# A nanobody against a Pezizales stress-response A/B barrel protein

A valine that follows two glycines and precedes an aspartate marks one end of the site examined here, putting a hydrophobic side chain directly beside a negative charge. The target was a stress-response A/B barrel domain-containing protein from Pezizales, possibly just one domain of it, and the binder was a 113-residue nanobody. All structures were predictions, and every effect on binding was computed from them rather than measured.

Target sequence: MPITHLVTFRLPPPTPAPSSLDSPSPTPAELLCSDFAALQHRCVRPDGTPYILNIRGGRNCSIEGLEQRGYTHTFVVEFASTEDRDYYVNEDPAHREFVGELVRAVVGGVDGVLVVDFEEGVY

Starting nanobody: QVQLQESGGGLVQPGGSLRLSCAASGTTLGKHNVGWYRQAPGKERELVASIFIFDLESYAESVEGRFTISRDNVKNTLYLQMNSLKPEDTAMYYCRDKKYDSWGQGTQVTVSS

Residues are numbered sequentially along each chain, without an antibody numbering scheme. The site comprised a largely helical stretch from target Tyr88 to Val103, and the segment Gly108, Gly109, Val110 and Asp111. Every change was made in the binder, and each variant was compared with the template, meaning the best design up to that point. The starting nanobody, which was the first template, could not be placed reliably on the target.

## The central residues of CDR2

The first variant combined Ser50Arg, Phe52Leu and Phe54Leu, and it ranked worse than the template. It added a long cationic side chain to CDR2 and replaced two aromatic rings with smaller aliphatic groups. Neither design had a dependable placement, so contacts could not explain the result.

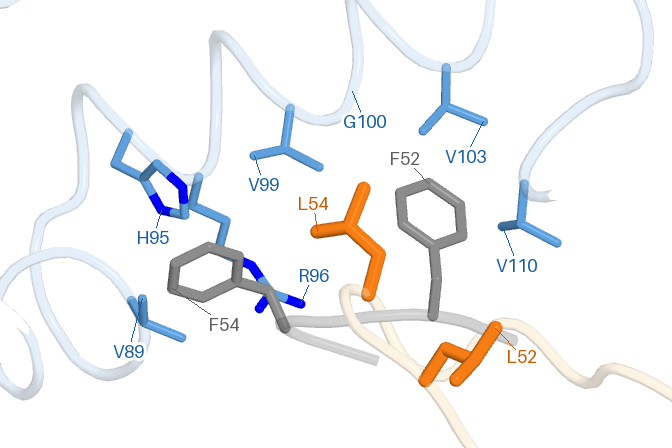
Phe54Leu and Phe52Leu are shown with target His95, Arg96, Val99 and Val110, with old side chains gray, new ones orange and target residues blue, as in all close-ups. Here and below, any dashes link polar atoms that lie close in one sampled model; a bond that most other predictions lack is treated as absent in the text.

Ile53Pro was predicted to diminish binding. Proline restricts the backbone and removes an amide hydrogen, which may have suited this loop poorly, although the binding mode remained unresolved.

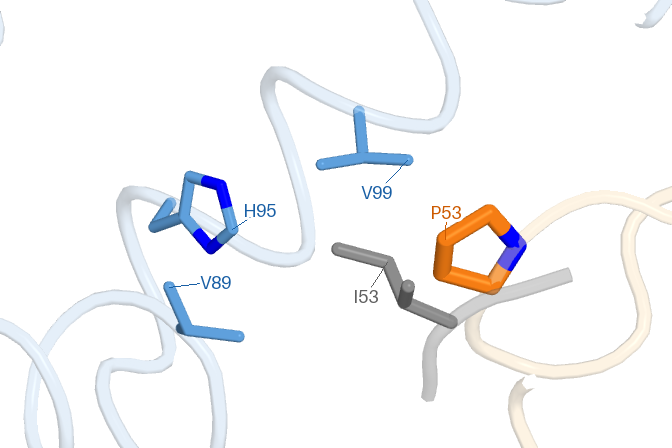
Ile53Pro is shown with target Val89, His95 and Val99.

Ile53Trp, at the same position, left the ranking about the same. The large indole ring brought no evident benefit or penalty, and the nanobody still had no clear position on the target. Isoleucine was retained.

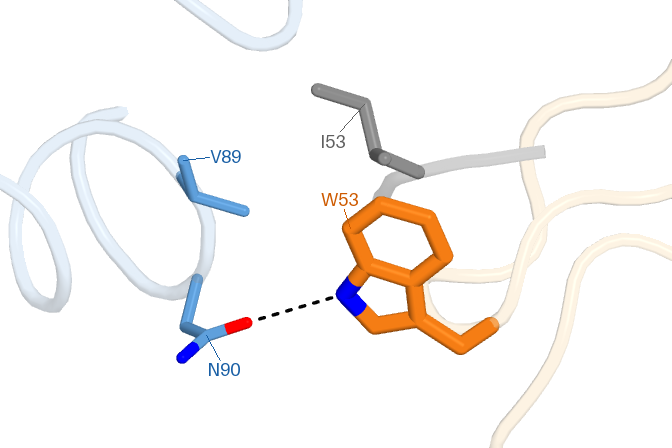
Ile53Trp is shown with target Val89 and Asn90, with the old binder laid onto the new pose.

The pairing of Phe52Trp and Phe54Leu was disfavored by the calculation. One aromatic side chain grew while the other was replaced by leucine, and no trustworthy contacts emerged to separate their effects.

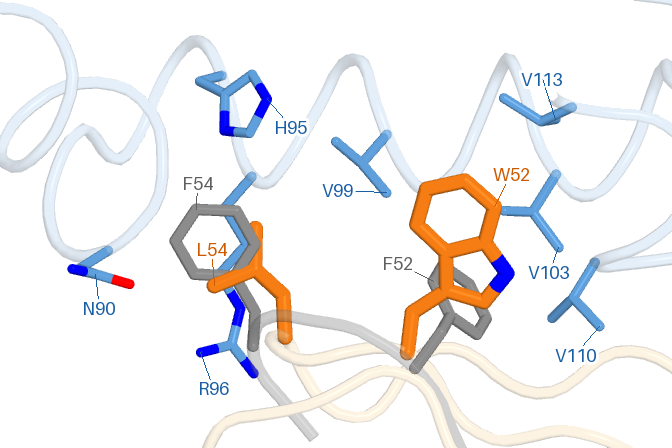
Phe54Leu and Phe52Trp are shown with target His95, Arg96, Val99 and Val110.

For Phe54Leu alone, the predicted effect was negative. Leucine is hydrophobic too, so the result suggested that the size or flat face of phenylalanine mattered, even though the placement was still uncertain. This change may also have contributed to the two earlier losses that included it.

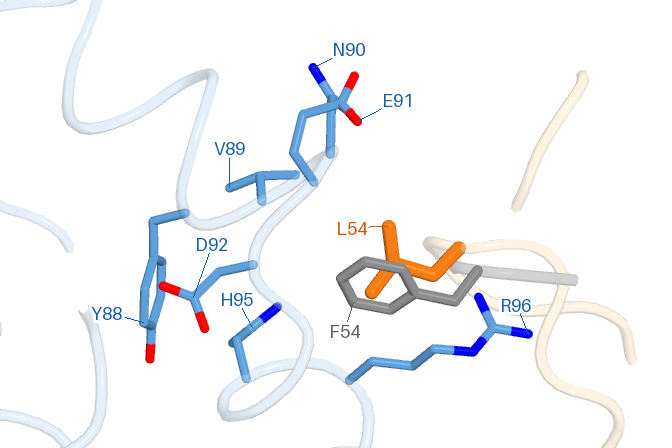
Phe54Leu is shown with target Val89, Asn90, His95 and Arg96.

A variant carrying Ser50Tyr, Phe52Arg and Phe54Tyr ranked worse. It put a bulky ring at position 50, a charge at 52 and a hydroxyl on the ring at 54. Without a credible model of the complex, none could be singled out.

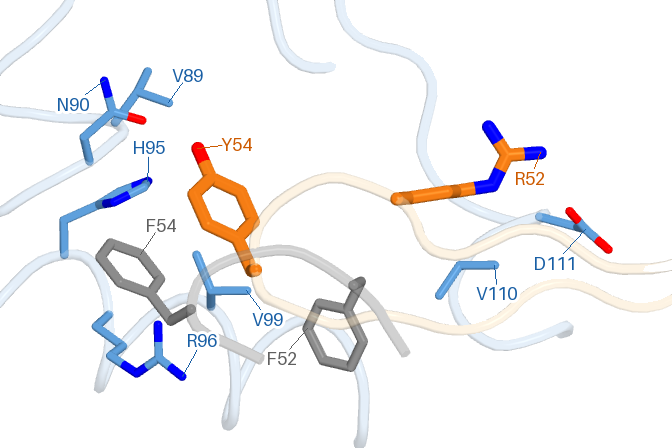
Phe54Tyr and Phe52Arg are shown with target Asn90, His95, Val110 and Asp111.

## CDR3 and the CDR2 loop

Ile53Met with Lys98Glu was predicted to diminish binding. The first change made a CDR2 side chain more flexible, and the second reversed a charge in CDR3. An acid might be unwelcome near target Asp111, but there were no reliable contacts to support that reading.

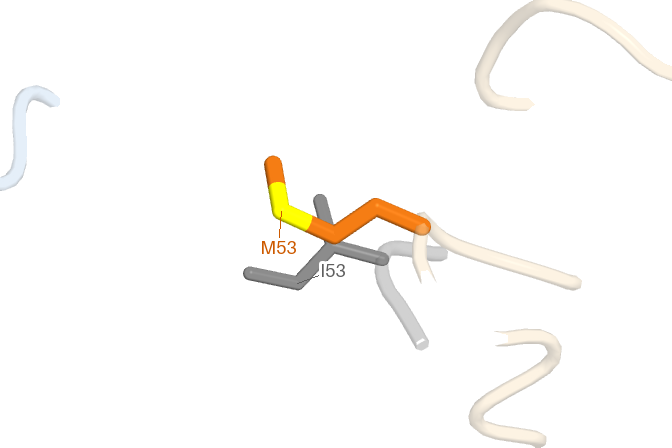
Ile53Met is shown with the old binder laid onto the new pose and no target residue close enough to be drawn.

Arg96Lys, in the binder's CDR3, was disfavored. It kept the positive charge but gave up the flat guanidinium group, which can donate several hydrogen bonds. The binding mode stayed undefined, so the starting sequence remained the template.

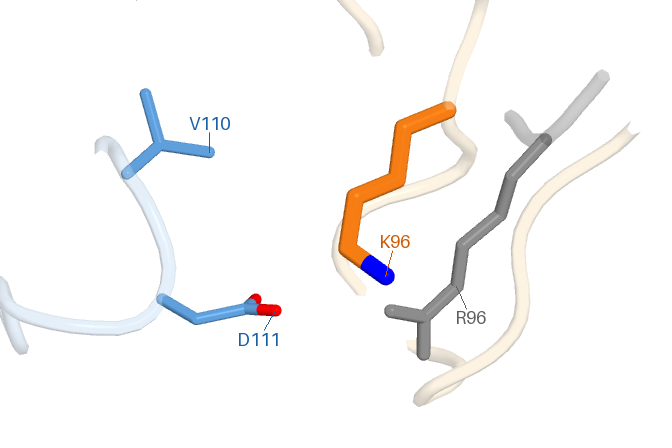
Binder Arg96Lys is shown with target Val110 and Asp111.

Ser58Asp was predicted to boost binding and became the new template. The nanobody now had a well-defined position, with Asp58 of CDR2 lying against target Val103 and Val110 and forming a hydrogen bond to the Val110 backbone. A carboxylate can accept such a bond from an exposed backbone amide, which plausibly helped to settle the loop.

The rest of the interface could now be read. Binder Phe52 rested on target Val99, Val103 and Val110, and Ile53 on Val99. Binder Phe54 lay across target Val89, Asn90, Glu91, His95 and Arg96, while binder Lys98 formed a salt bridge with target Asp111.

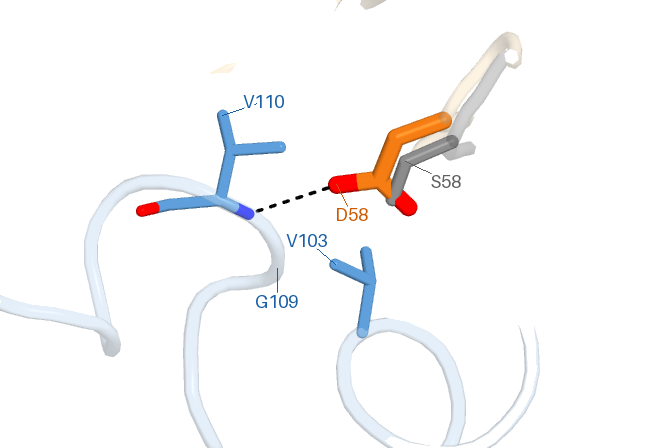
Ser58Asp is shown with target Val103, Gly109 and Val110.

## The helical face and the valine patch

Together, Ser50Tyr, Phe52Leu and Phe54Tyr ranked far worse than this template, and the defined binding mode was lost. Binder Ser50 had only grazed target Val110, and tyrosine may have been too large there. Both phenylalanines that covered the target surface were altered as well, so the cause could not be isolated.

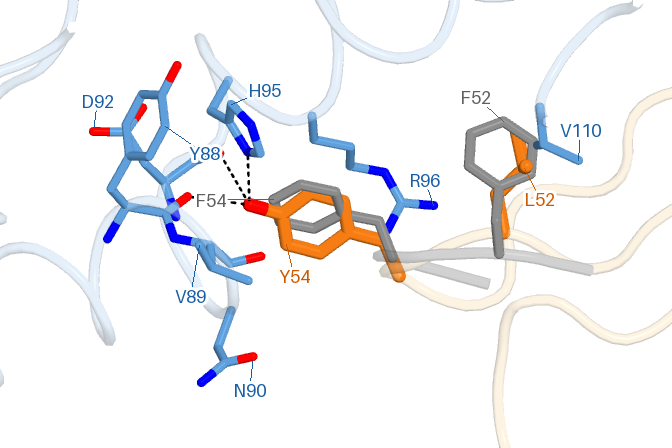
Phe54Tyr and Phe52Leu are shown with target Val89, His95, Arg96 and Val110.

The predicted effect of Ser50Asn with Ile53Arg was negative, although the complex stayed well defined. Asn50 made fuller contact with target Val110 than serine had, and binder Lys98 also reached that valine. Arg53 formed a hydrogen bond to target Asn90 in place of isoleucine's contact with Val99. Binder Phe54 gained Val99 but lost Val89, Asn90 and Glu91. The new polar bond apparently did not repay the rearranged packing along the helical face.

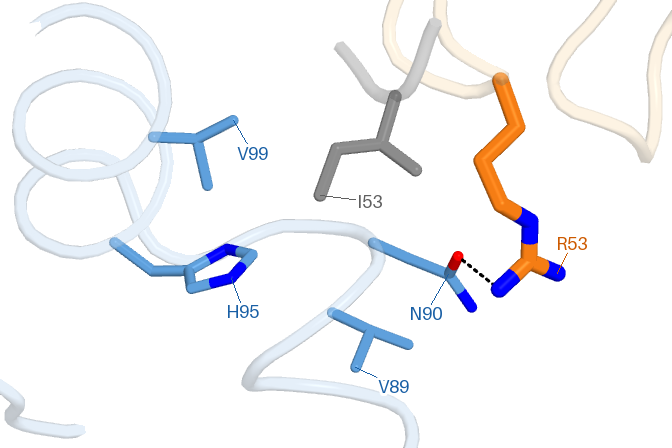
Ile53Arg is shown with target Val89, Asn90, His95 and Val99.

His32Asn, Asp58Phe and Arg96Gly, made together, were strongly disfavored, and the nanobody could no longer be placed reliably. Binder His32 in CDR1 had only brushed target Asn90, as had binder Arg96 against target Asp111. Phenylalanine at 58 could not reproduce the side-chain hydrogen bond to the Val110 backbone, while glycine at 96 removed a positive charge near the target's acid. Either could have been costly.

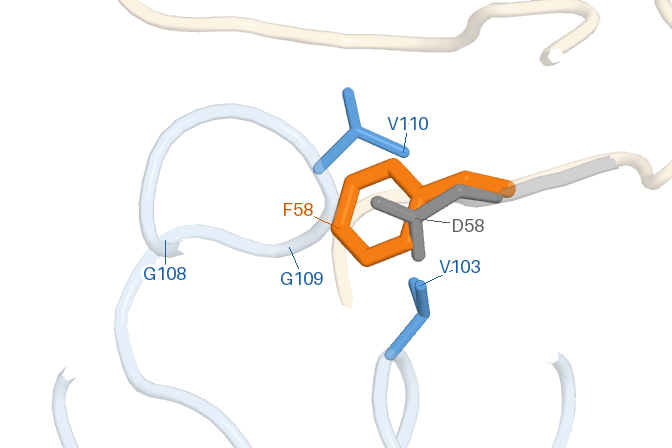
Asp58Phe is shown with target Val103, Gly109 and Val110, with the variant laid onto the earlier design's pose.

Ile53Val with Phe54Trp was predicted to diminish binding sharply and left no dependable pose. Valine shortened the side chain that had met target Val99, and tryptophan enlarged the ring that had spanned Val89 to Arg96. Both are hydrophobic, which suggested that shape mattered on this face as well as polarity.

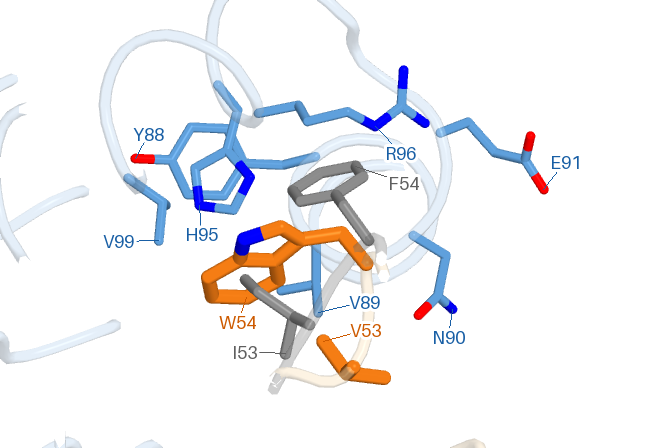
Phe54Trp and Ile53Val are shown with target Val89, His95, Arg96 and Val99.

Combining Ser50Arg and Phe52Asp gave a strongly negative predicted effect, with the placement dissolving into uncertainty. Position 52 had faced three target valines, and position 50 had just reached one of them. Charged groups would have to shed water there with little compensation, a likely reason for the loss.

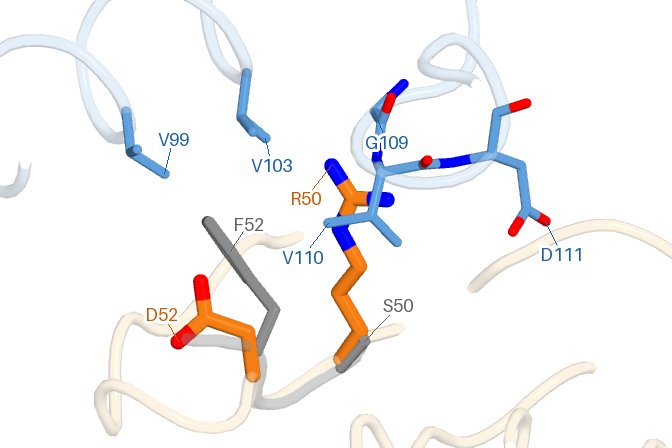
Phe52Asp and Ser50Arg are shown with target Val99, Val103 and Val110, with the variant laid onto the earlier design's pose.

The variant with Ile53Pro, Asp58Asn and Lys98Tyr ranked far worse and had no settled binding mode. Proline replaced the isoleucine that met target Val99, asparagine removed the charge beside the Val110 backbone, and tyrosine could not form the salt bridge to Asp111. Because proline had already been disfavored alone, this said little about the other two changes.

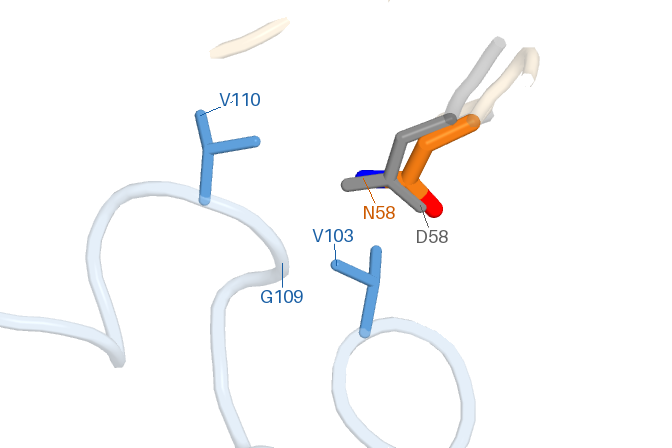
Asp58Asn is shown with target Val103, Gly109 and Val110.

Phe54Asp, Asp58Trp and Lys98Tyr were jointly predicted to diminish binding by a large margin, again without a usable pose. A small acid took the place of the broad ring at 54, close to target Glu91, where repulsion was possible. The side chains that made the Val110 hydrogen bond and the Asp111 salt bridge were replaced too. The template still differed from the start only by Ser58Asp.

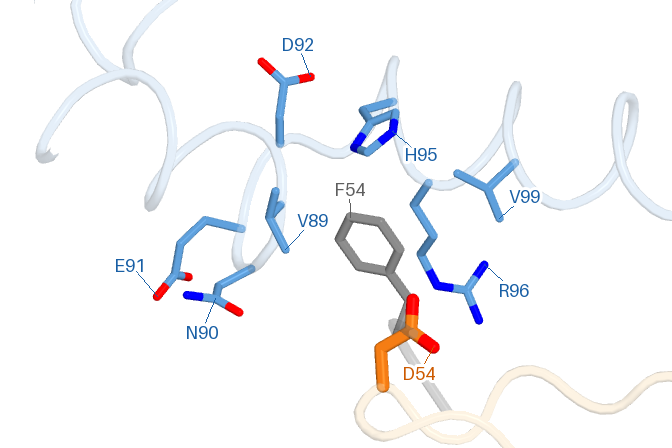
Phe54Asp is shown with target Val89, Glu91, His95 and Arg96, with the variant laid onto the earlier design's pose.

## Around target Val110 and Asp111

Asn33Val with Phe52Val ranked far better, and both changes were carried forward. Binder Asn33 in CDR1 had made no consistent contact, whereas Val33 sat against target Val110. Val52 kept the contact with Val110 but gave up phenylalanine's reach to Val99 and Val103. Binder Phe54 extended to Val99, binder Lys98 met Val110, and Asp58 lost its backbone hydrogen bond.

Two compact hydrophobic side chains probably fitted around Val110 more closely than the original pair, though neither change was tested alone. The gain also showed that the Asp58 hydrogen bond was dispensable in this arrangement.

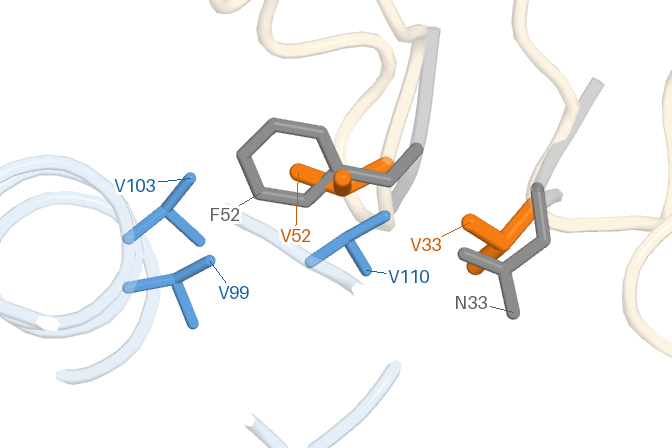
Phe52Val and Asn33Val are shown with target Val99, Val103 and Val110.

Gly30Ser, Lys98His and Tyr100Ser were favored by the calculation as a set and were kept. Binder positions 30 in CDR1 and 100 in CDR3 had no persistent target contact before or after. Lys98 had lain against target Val110 and paired with Asp111, whereas His98 only skimmed both. These contacts did not explain the gain, which may have come from loop conformation or from how neighboring side chains approached Asp111.

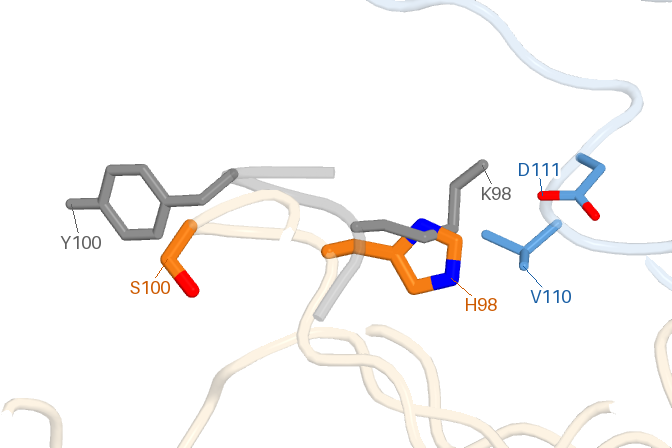
Lys98His and Tyr100Ser are shown with target Val110 and Asp111.

## The complete interface

That last variant was the best design overall. It carried Gly30Ser, Asn33Val, Phe52Val, Ser58Asp, Lys98His and Tyr100Ser, ranked far better than the start, and had a confidently predicted interface.

Final nanobody: QVQLQESGGGLVQPGGSLRLSCAASGTTLSKHVVGWYRQAPGKERELVASIVIFDLEDYAESVEGRFTISRDNVKNTLYLQMNSLKPEDTAMYYCRDHKSDSWGQGTQVTVSS

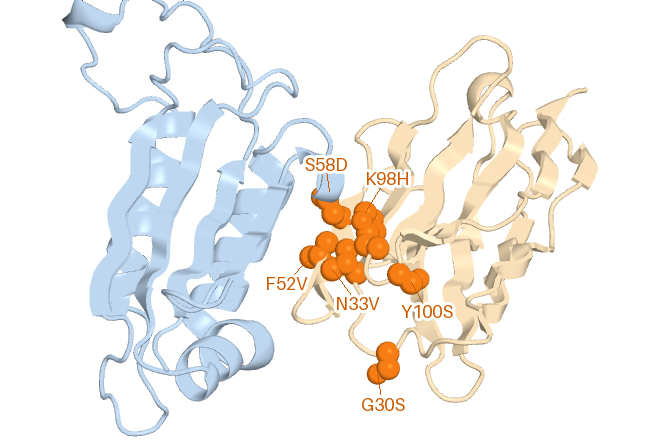
The whole final complex is shown with the target pale blue, the binder pale orange and the side chains that differ from the start as orange spheres.

## What the predictions favor at this site

Around target Val110, the predictions favored compact hydrophobic side chains, supplied by binder Val33 and Val52 as a pair, with framework Leu47 against neighboring Gly109. Target Asp111 was best served by a salt bridge from binder Arg96 and a hydrogen bond and packing from framework Tyr37. Lysine was a poorer choice at 96, and a lysine at 98 was not required.

Along the helical face, the calculation favored phenylalanine at binder position 54, covering target Val89, Asn90, Glu91, His95, Arg96 and Val99. Hydrophobic neighbors supported it, with Ile53 on Val99 and Leu56 on target Arg96 and Val99. Aspartate was preferred to serine at 58, where it finally lay against target Val103 without its earlier hydrogen bond.

The predictions argued against leucine at 54 and proline at 53, each tested alone. With less certainty, because they came in combinations, they also argued against other replacements of Phe54 or Asp58, larger side chains at 50, and charged residues at 52 or 53, where the binder faces the target's valines.